User: A strand glutamate, touched by both CDR2 and CDR3 of a nanobody, marks this site on a Pseudomonas DUF2442 domain-containing protein.

Target: MISKAKIKSVKPAPGKHALQVEFVNGKRYDVDLREHVRQFPALKPLEDLSLFATAQLGEWGFDVSWGDEIELAAVTLHRLALEQAGEVMPS

Starting nanobody: QVQLQESGGGLVQAGGSLRLSCAASGRTFEDNAFGWYRQAPGKEREFVATIFISGRTYYADSVKGRFTISRDNAKNTVYLQMNSLKPEDTAVYYCAASNPDGVFMRGSEESFGYWGQGTQVTVSS

Folding the sequences together gives this model.
Amino acid sequence: MISKAKIKSVKPAPGKHALQVEFVNGKRYDVDLREHVRQFPALKPLEDLSLFATAQLGEWGFDVSWGDEIELAAVTLHRLALEQAGEVMPS
Amino acid sequence: QVQLQESGGGLVQAGGSLRLSCAASGRTFEDNAFGWYRQAPGKEREFVATIFISGRTYYADSVKGRFTISRDNAKNTVYLQMNSLKPEDTAVYYCAASNPDGVFMRGSEESFGYWGQGTQVTVSS
Repeated sequence: MISKAKIKSVKPAPGKHALQVEFVNGKRYDVDLREHVRQFPALKPLEDLSLFATAQLGEWGFDVSWGDEIELAAVTLHRLALEQAGEVMPS
Repeated sequence: QVQLQESGGGLVQAGGSLRLSCAASGRTFEDNAFGWYRQAPGKEREFVATIFISGRTYYADSVKGRFTISRDNAKNTVYLQMNSLKPEDTAVYYCAASNPDGVFMRGSEESFGYWGQGTQVTVSS
């Protein structure tokens, strides 16, 4: 039933490149972003954990941003959350 | 996959206004950041404006206060309202949509994987 991965809340995990994400359906996941930070040049500044800790949920829940420069789509976080939890993405 | 089609370009006198539209097709409009870029003859393509997934906007210094980027998720359309146009605004204007990986960095062409064909804006003195 979930066609959109709208996020209700996000919290950076202390001391690591992970986000604690709650989606509007009430489900919560710890999403590991170490591989994503390594893979994408745009995310490379986030190797700095103090910058990573500034993660903020977008006003309408469709993204997470770090400062004015970097944005990650909520659908990407939802896909990673399901994959890392061993769940299958609804088609 | 996002397909983009710009419209609304044309010839306008200095001081005039135009509104460009970018019709996007695909299942993920609200999951994309969008940008407007422009290219004048003999020059490199330059950043004009970005609208993030969040709705946050950013503008090149040369257009701040004159141009407004906006999006209408219900119509799958991005707009560029251009006011107080100057001859130096003459260019082909391109709409761009963010890469499918969901990662976006402000003002970086590399964050945009989908581009329209462009629409000509000509500002006469």

Advisor: That is target Glu71, numbering each chain sequentially rather than by an antibody scheme. All structures and outcomes here are computed predictions, untested by experiment.

User: Binder Ala33 in CDR1 grazes target Glu71, and Met105 in CDR3 rests on target Ala42. Does p.Ala33Pro/p.Met105Ala hold on more tightly?

Advisor: Seemingly not; its predicted grip loosens. Both positions keep their contacts, leaving the cause unclear. Proline may constrain the loop, or alanine may cover too little surface.

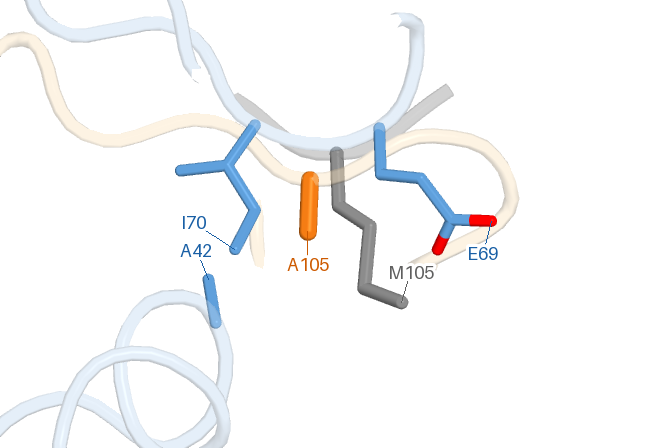
The p.Met105Ala swap near target Ala42, Glu69 and Ile70, with the old side chain gray, the new orange and target residues blue. Each close-up shows one of several predicted models, with close polar atoms joined by dashes; the text follows the consensus of the predictions, so the two can differ.

User: Binder Glu30 in CDR1 has no stable partner, while Tyr58 in CDR2 lies against target Asp68. Would p.Glu30Ile/p.Tyr58His lose grip?

Advisor: No, its modelled grip tightens, making it the best design so far. Ile30 meets target Ser3 and Phe62, and His58 hydrogen-bonds to the target's Asp68 backbone. Either the nonpolar cover or the bond could help.

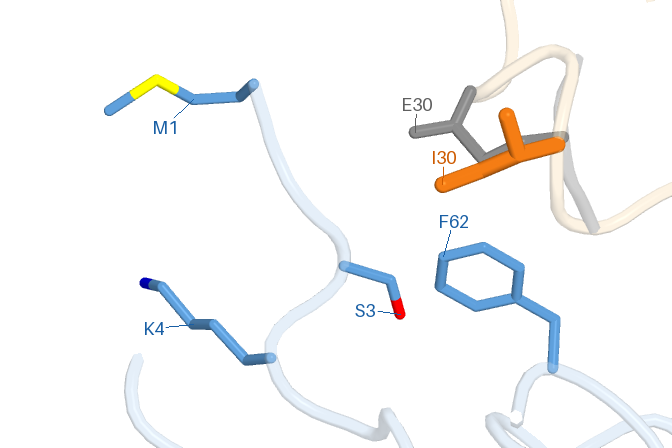
The p.Glu30Ile swap near target Ser3 and Phe62.

User: Binder Arg56 in CDR2 leans on target Asp68. Is p.Arg56Gly worth adding?

Advisor: No, predicted binding declines. Glycine loses the contact, and probably a useful positive charge beside an acidic loop.

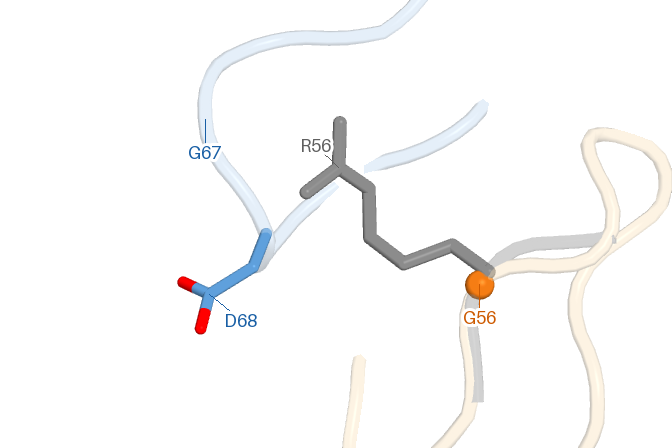
The p.Arg56Gly swap beside target Gly67 and Asp68.

User: Binder Ile30 touches target Ser3 and Phe62, and Met105 touches target Ala42. Does p.Ile30Glu/p.Met105Lys lose affinity?

Advisor: No, computed affinity is roughly preserved, though neither swap is kept. Glu30 only brushes target Phe62, while Lys105 reaches target Ala42 and Ile70, so a loss and a gain may cancel.

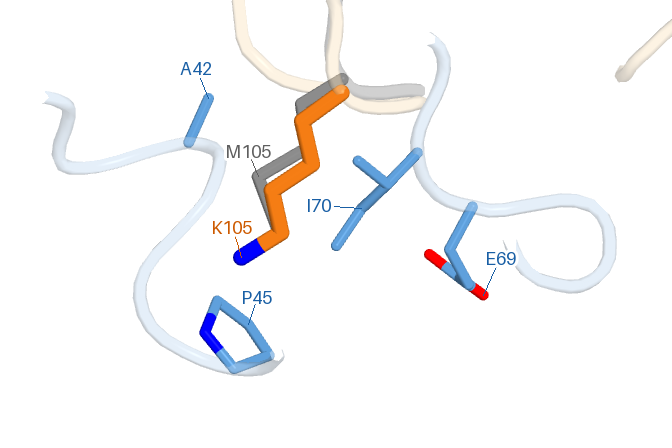
The p.Met105Lys swap near target Ala42 and Ile70.

User: With binder Arg56 still against target Asp68, should p.Arg56Lys keep, gain or lose binding?

Advisor: It is expected to keep it. Lysine forms a salt bridge with target Asp68 and a hydrogen bond to the target's Gly67 backbone, suggesting that either long, positive side chain serves. Arg56 stays.

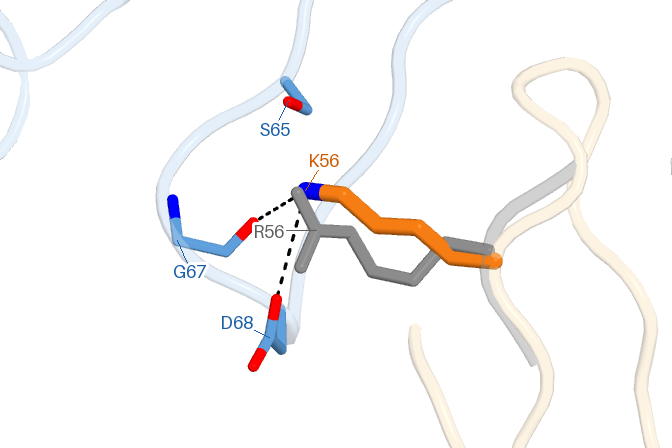
The p.Arg56Lys swap beside target Ser65, Gly67 and Asp68.

User: Binder Phe104 in CDR3 lies on target Glu71, and their backbones hydrogen-bond. Does p.Phe104Ala hold on more tightly?

Advisor: Seemingly not; predicted grip stays similar, and Phe104 remains. Alanine gives up the packing but keeps the backbone bond, so the ring appears dispensable here.

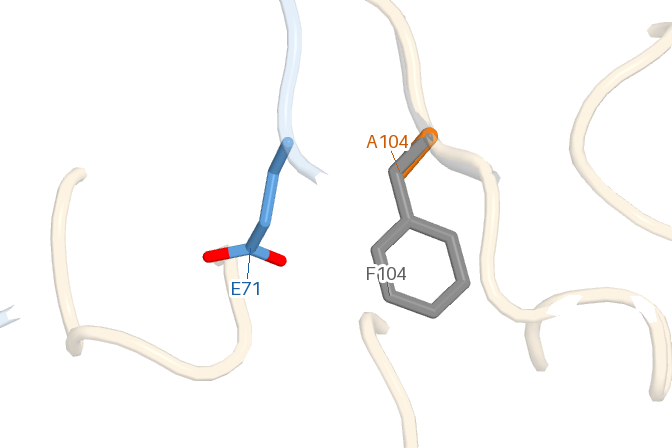
The p.Phe104Ala swap beside target Glu71.

User: Binder Met105 touches only target Ala42. Would p.Met105Arg lose grip?

Advisor: No, its computed grip tightens, and it becomes the best design so far. Arg105 spans target Ala42, Pro45, Glu69 and Ile70, taking over the Glu69 salt bridge from binder Arg106. Its long stem and charged tip plausibly suit this nonpolar patch edged by an acid.

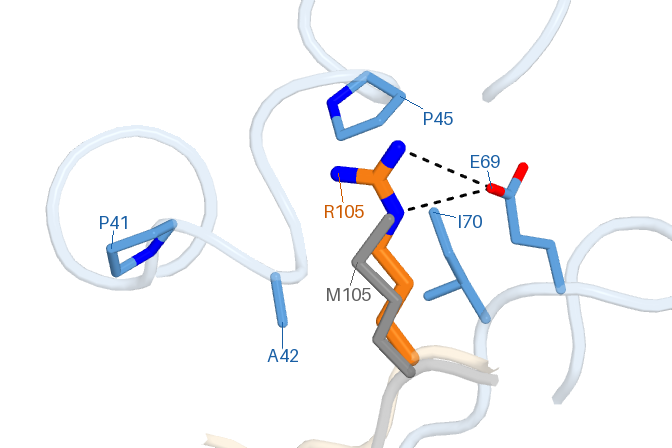
The p.Met105Arg swap among target Ala42, Pro45, Glu69 and Ile70.

User: Binder Asp31 in CDR1 contacts target Val75, and Phe104 bonds to the target's Glu71 backbone. Is p.Asp31Val/p.Phe104Glu worth adopting?

Advisor: No, predicted binding declines sharply, and no reliable placement emerges. The new glutamate might repel target Glu71, but losing binder Asp31 could also matter.

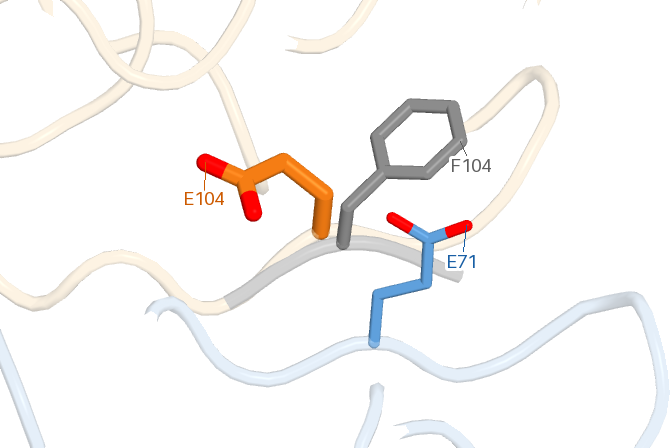
The p.Phe104Glu swap beside target Glu71.

User: Binder His58 now lacks a steady partner, while Arg105 covers the target's Ala42 patch and pairs with its Glu69. Does p.His58Tyr/p.Arg105Lys lose affinity?

Advisor: No, modelled affinity is about the same, and the mutant is set aside. Tyr58 makes no lasting contact, and Lys105 touches only target Ala42. Binder Arg106 regains its bridge to target Glu69, perhaps compensating.

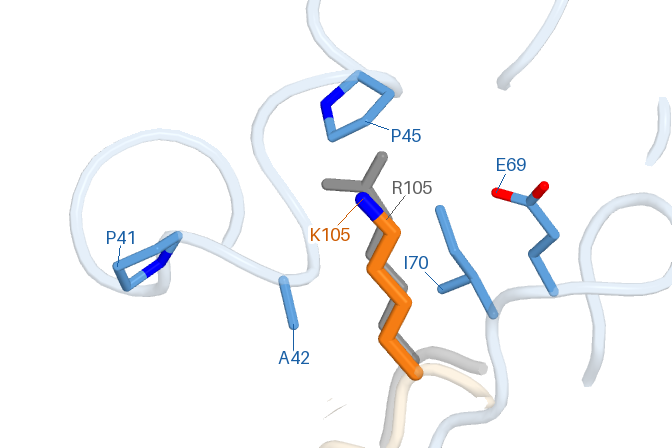
The p.Arg105Lys swap near target Ala42 and Glu69.

User: Binder Ser111 in CDR3 skims target Ala42, in the patch under binder Arg105. Should p.Arg105His/p.Ser111Asn keep, gain or lose binding?

Advisor: It is expected to lose binding. His105 retains target Ala42 and Ile70 but misses Pro45 and Glu69, and Asn111 has no stable contact. The missing salt bridge may contribute, though neither swap is tested alone.

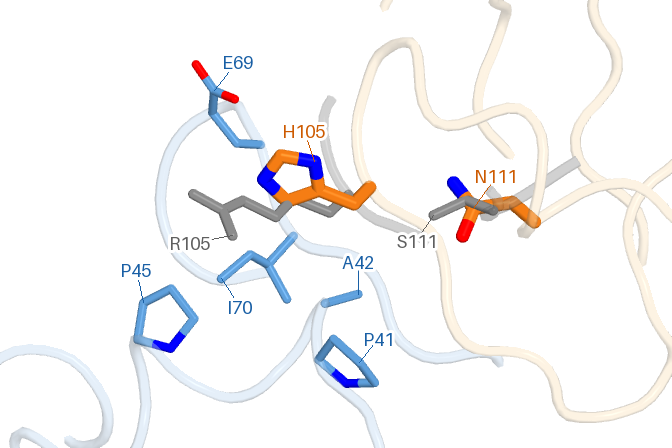
The p.Arg105His/p.Ser111Asn swaps near target Ala42, Glu69 and Ile70.

User: Binder Ile53 in CDR2 nestles among target Phe62, Asp63, Glu71 and Ala73. Does p.Ile53Tyr/p.Arg105Tyr, which also replaces the arginine bridging to target Glu69, hold on more tightly?

Advisor: Seemingly not; predicted grip loosens greatly, leaving no trustworthy pose. Tyrosine may be too bulky at 53, although the lost arginine confounds that reading.

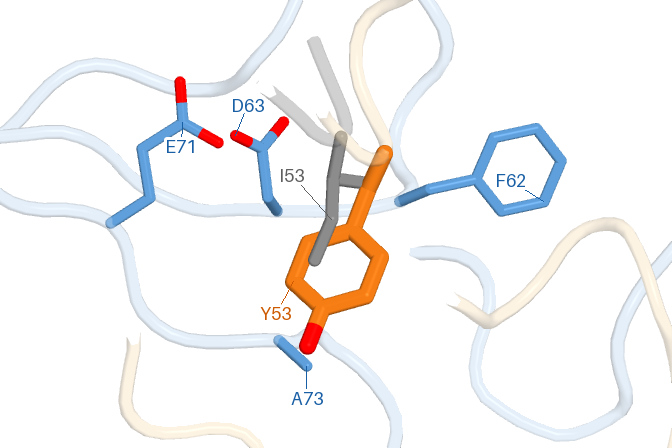
The p.Ile53Tyr swap among target Phe62, Asp63, Glu71 and Ala73.

User: Binder Asp101 in CDR3 touches target Phe40 and makes a backbone hydrogen bond to target Thr76, while Arg105 pairs with target Glu69. Would p.Asp101Arg/p.Arg105Glu lose grip?

Advisor: Yes, its modelled grip loosens greatly. Arg101 preserves those contacts, but Glu105 keeps only target Ala42. Repulsion from target Glu69 is plausible, though either charge reversal could be costly.

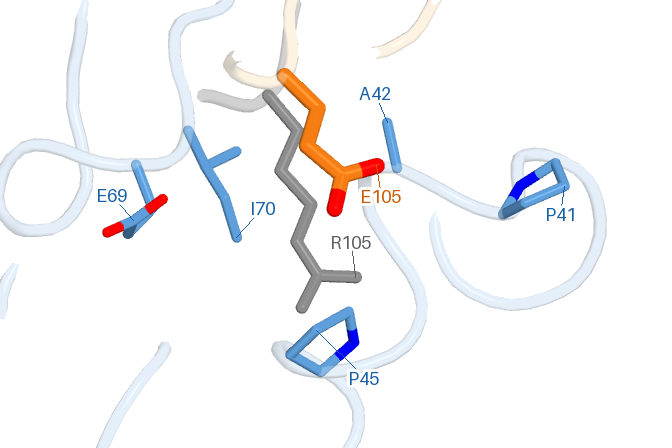
The p.Arg105Glu swap near target Ala42 and Glu69.

User: Binder Arg105 still spans target Ala42, Pro45, Glu69 and Ile70. Is p.Arg105Val alone worth adopting?

Advisor: No, computed binding falls steeply. Valine touches only target Ala42, and binder Arg106 bridges to target Glu69 without rescuing the mutant. A short, branched, neutral side chain apparently suits this patch poorly.

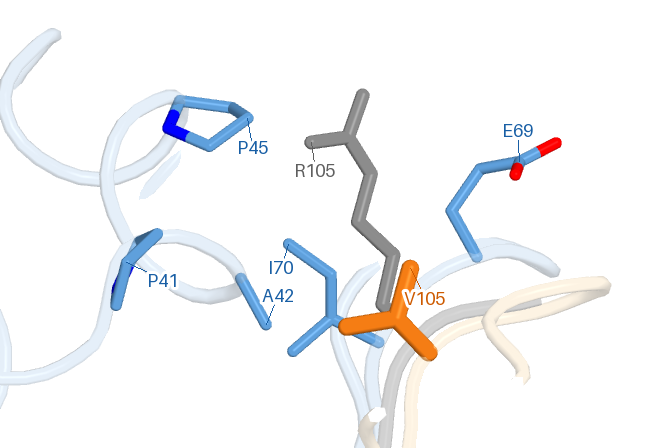
The p.Arg105Val swap among target Ala42, Pro45, Glu69 and Ile70.

User: With binder Ile53 against target Phe62 and Ala73, and Arg105 across that same Ala42 patch, does p.Ile53Leu/p.Arg105Leu lose affinity?

Advisor: Yes, much of its predicted affinity is lost, and its placement becomes uncertain. Position 53 may need isoleucine's particular shape, but removing the arginine could be explanation enough.

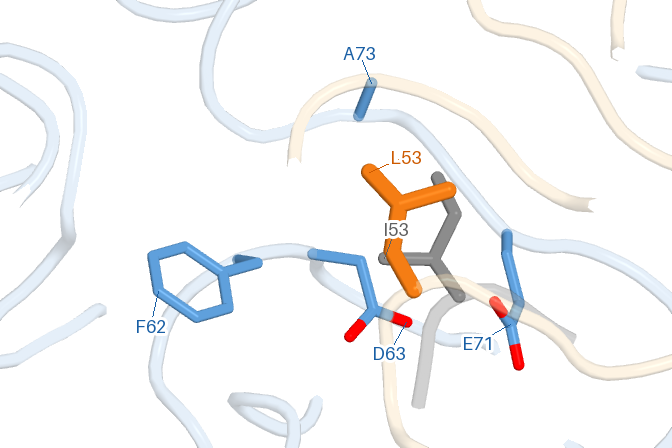
The p.Ile53Leu swap among target Phe62, Asp63, Glu71 and Ala73.

User: Binder Ile53 also makes a backbone hydrogen bond to target Glu71, while His58 remains unengaged. Should p.Ile53Tyr/p.His58Leu keep, gain or lose binding?

Advisor: A large loss is expected, with no dependable pose. Binder Arg105 is intact this time, strengthening the suspicion of crowding at 53, though Leu58 may contribute.

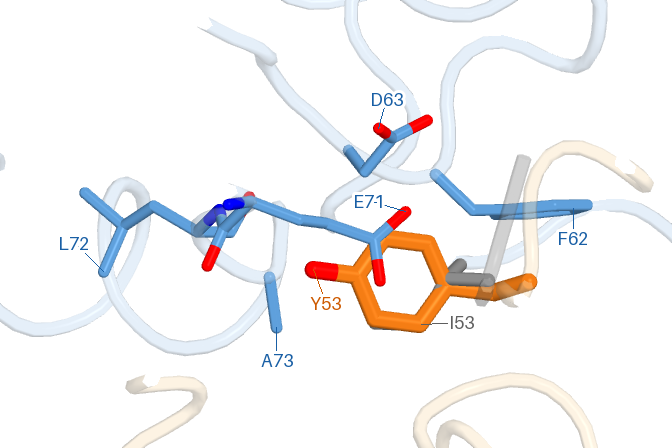
The p.Ile53Tyr swap, laid onto the earlier design's pose, near target Phe62, Glu71 and Ala73.

User: Binder Asp101 contacts target Phe40 and Thr76. Does p.Asp101Tyr alone hold on more tightly?

Advisor: Seemingly not; its computed grip is far looser. Both contacts persist, so they do not explain the drop. Aspartate's small size or charge may support the loop's shape.

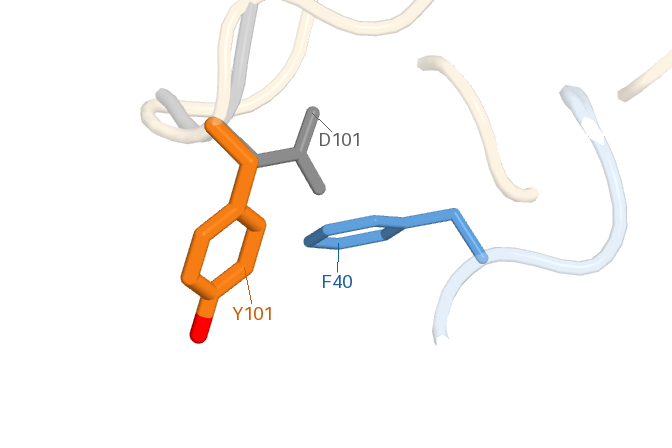
The p.Asp101Tyr swap beside target Phe40.

User: Binder Phe52 in CDR2 lies over target Asp68, Glu69 and Glu71, while Ser108 in CDR3 has no regular partner. Would p.Phe52Trp/p.Ser108Asp lose grip?

Advisor: No, predicted grip tightens, making this the best design so far. Trp52 adds target Ile70, and Asp108 just grazes target Ala42. Target Asp68 gains a salt bridge from binder Arg56, a hydrogen bond from His58 and packing from Arg106. The larger ring may seat the loops better, but the swaps' effects cannot be separated.

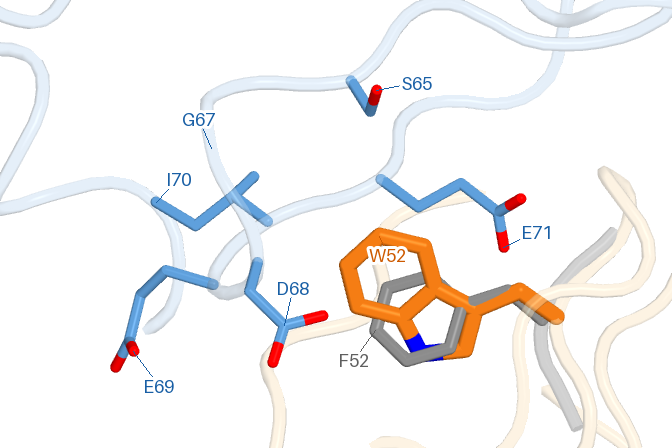
The p.Phe52Trp swap over target Asp68, Glu69, Ile70 and Glu71.

User: Binder His58 now hydrogen-bonds to target Asp68, and Phe104 to the target's Glu71 backbone. Is p.His58Tyr/p.Phe104Ala worth adopting?

Advisor: No, modelled binding declines. Ala104 keeps the backbone bond, but Tyr58 scarcely reaches target Asp68, and binder Val103, Arg105 and Arg106 lose some packing. Since alanine is tolerated earlier, the lost histidine bond is the likelier, though unproven, cause.

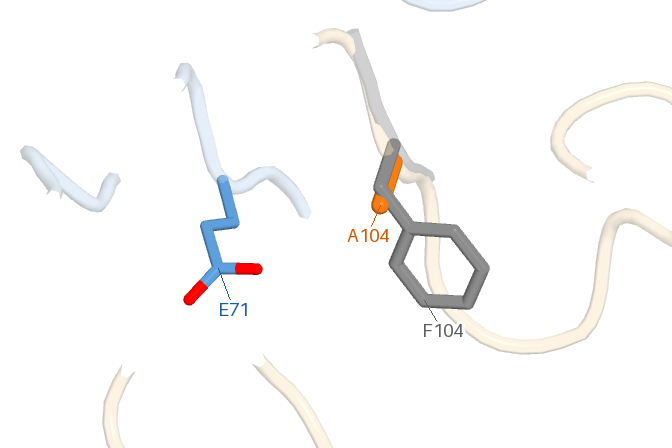
The p.Phe104Ala swap next to target Glu71.

User: Binder His58 holds target Asp68, and Asp101 meets target Phe40 and Thr76. Does p.His58Asp/p.Asp101Leu lose affinity?

Advisor: Yes, predicted affinity drops heavily. Leu101 keeps those contacts, but Asp58 disengages, possibly repelled by target Asp68. Binder Arg56 also lets go of target Gly67, and Val103 of target Phe40. Either swap could be responsible.

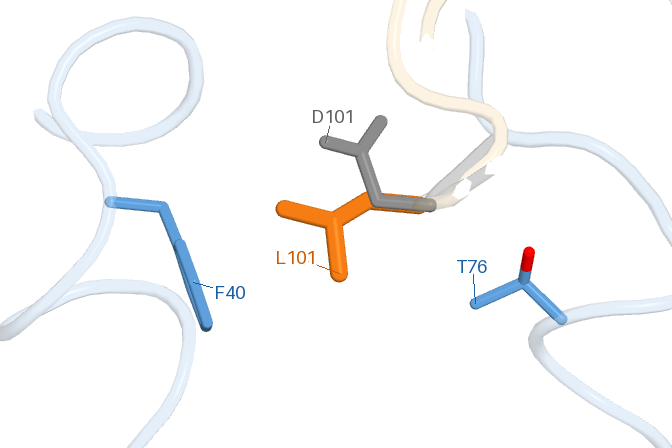
The p.Asp101Leu swap beside target Phe40 and Thr76.

User: Which design is best overall?

Advisor: The one carrying p.Glu30Ile/p.Phe52Trp/p.Tyr58His/p.Met105Arg/p.Ser108Asp, which has a confidently modelled interface and is predicted to bind far better than the start.

Final nanobody: QVQLQESGGGLVQAGGSLRLSCAASGRTFIDNAFGWYRQAPGKEREFVATIWISGRTHYADSVKGRFTISRDNAKNTVYLQMNSLKPEDTAVYYCAASNPDGVFRRGDEESFGYWGQGTQVTVSS

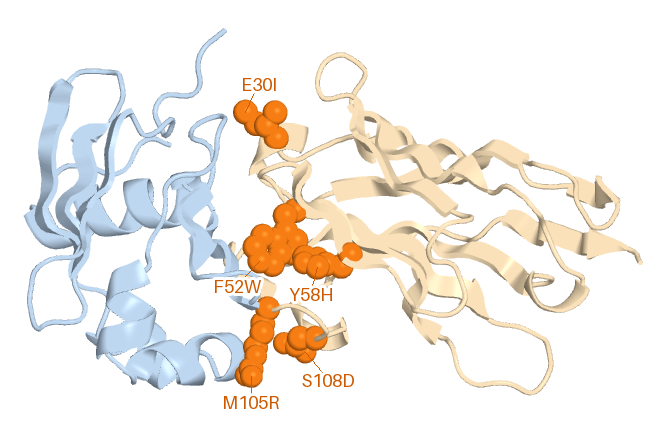
The final complex, with the target pale blue, the binder pale orange and side chains that differ from the start as orange spheres.

User: What does this target want from a binder?

Advisor: The predictions favor a CDR3 whose backbone pairs with the target's strand, joining binder Gly102, Phe104 and Arg106 to target Ala73, Glu71 and Glu69. Around that, they favor long, positive side chains: arginine or lysine at 56 for target Asp68, and arginine at 105 for target Glu69 and its nonpolar neighbors, with lysine a possible substitute. They also favor retaining Asp101, and probably Ile53. Nonpolar Ile30, broad aromatic Trp52 and hydrogen-bonding His58 look useful, although each arrives with a second swap.

They disfavor glycine at 56, valine at 105 and tyrosine at 101. Less certainly, since the evidence comes from paired swaps, they argue against reshaping position 53 or placing acids at 58, 104 or 105, which face the target's own acidic residues.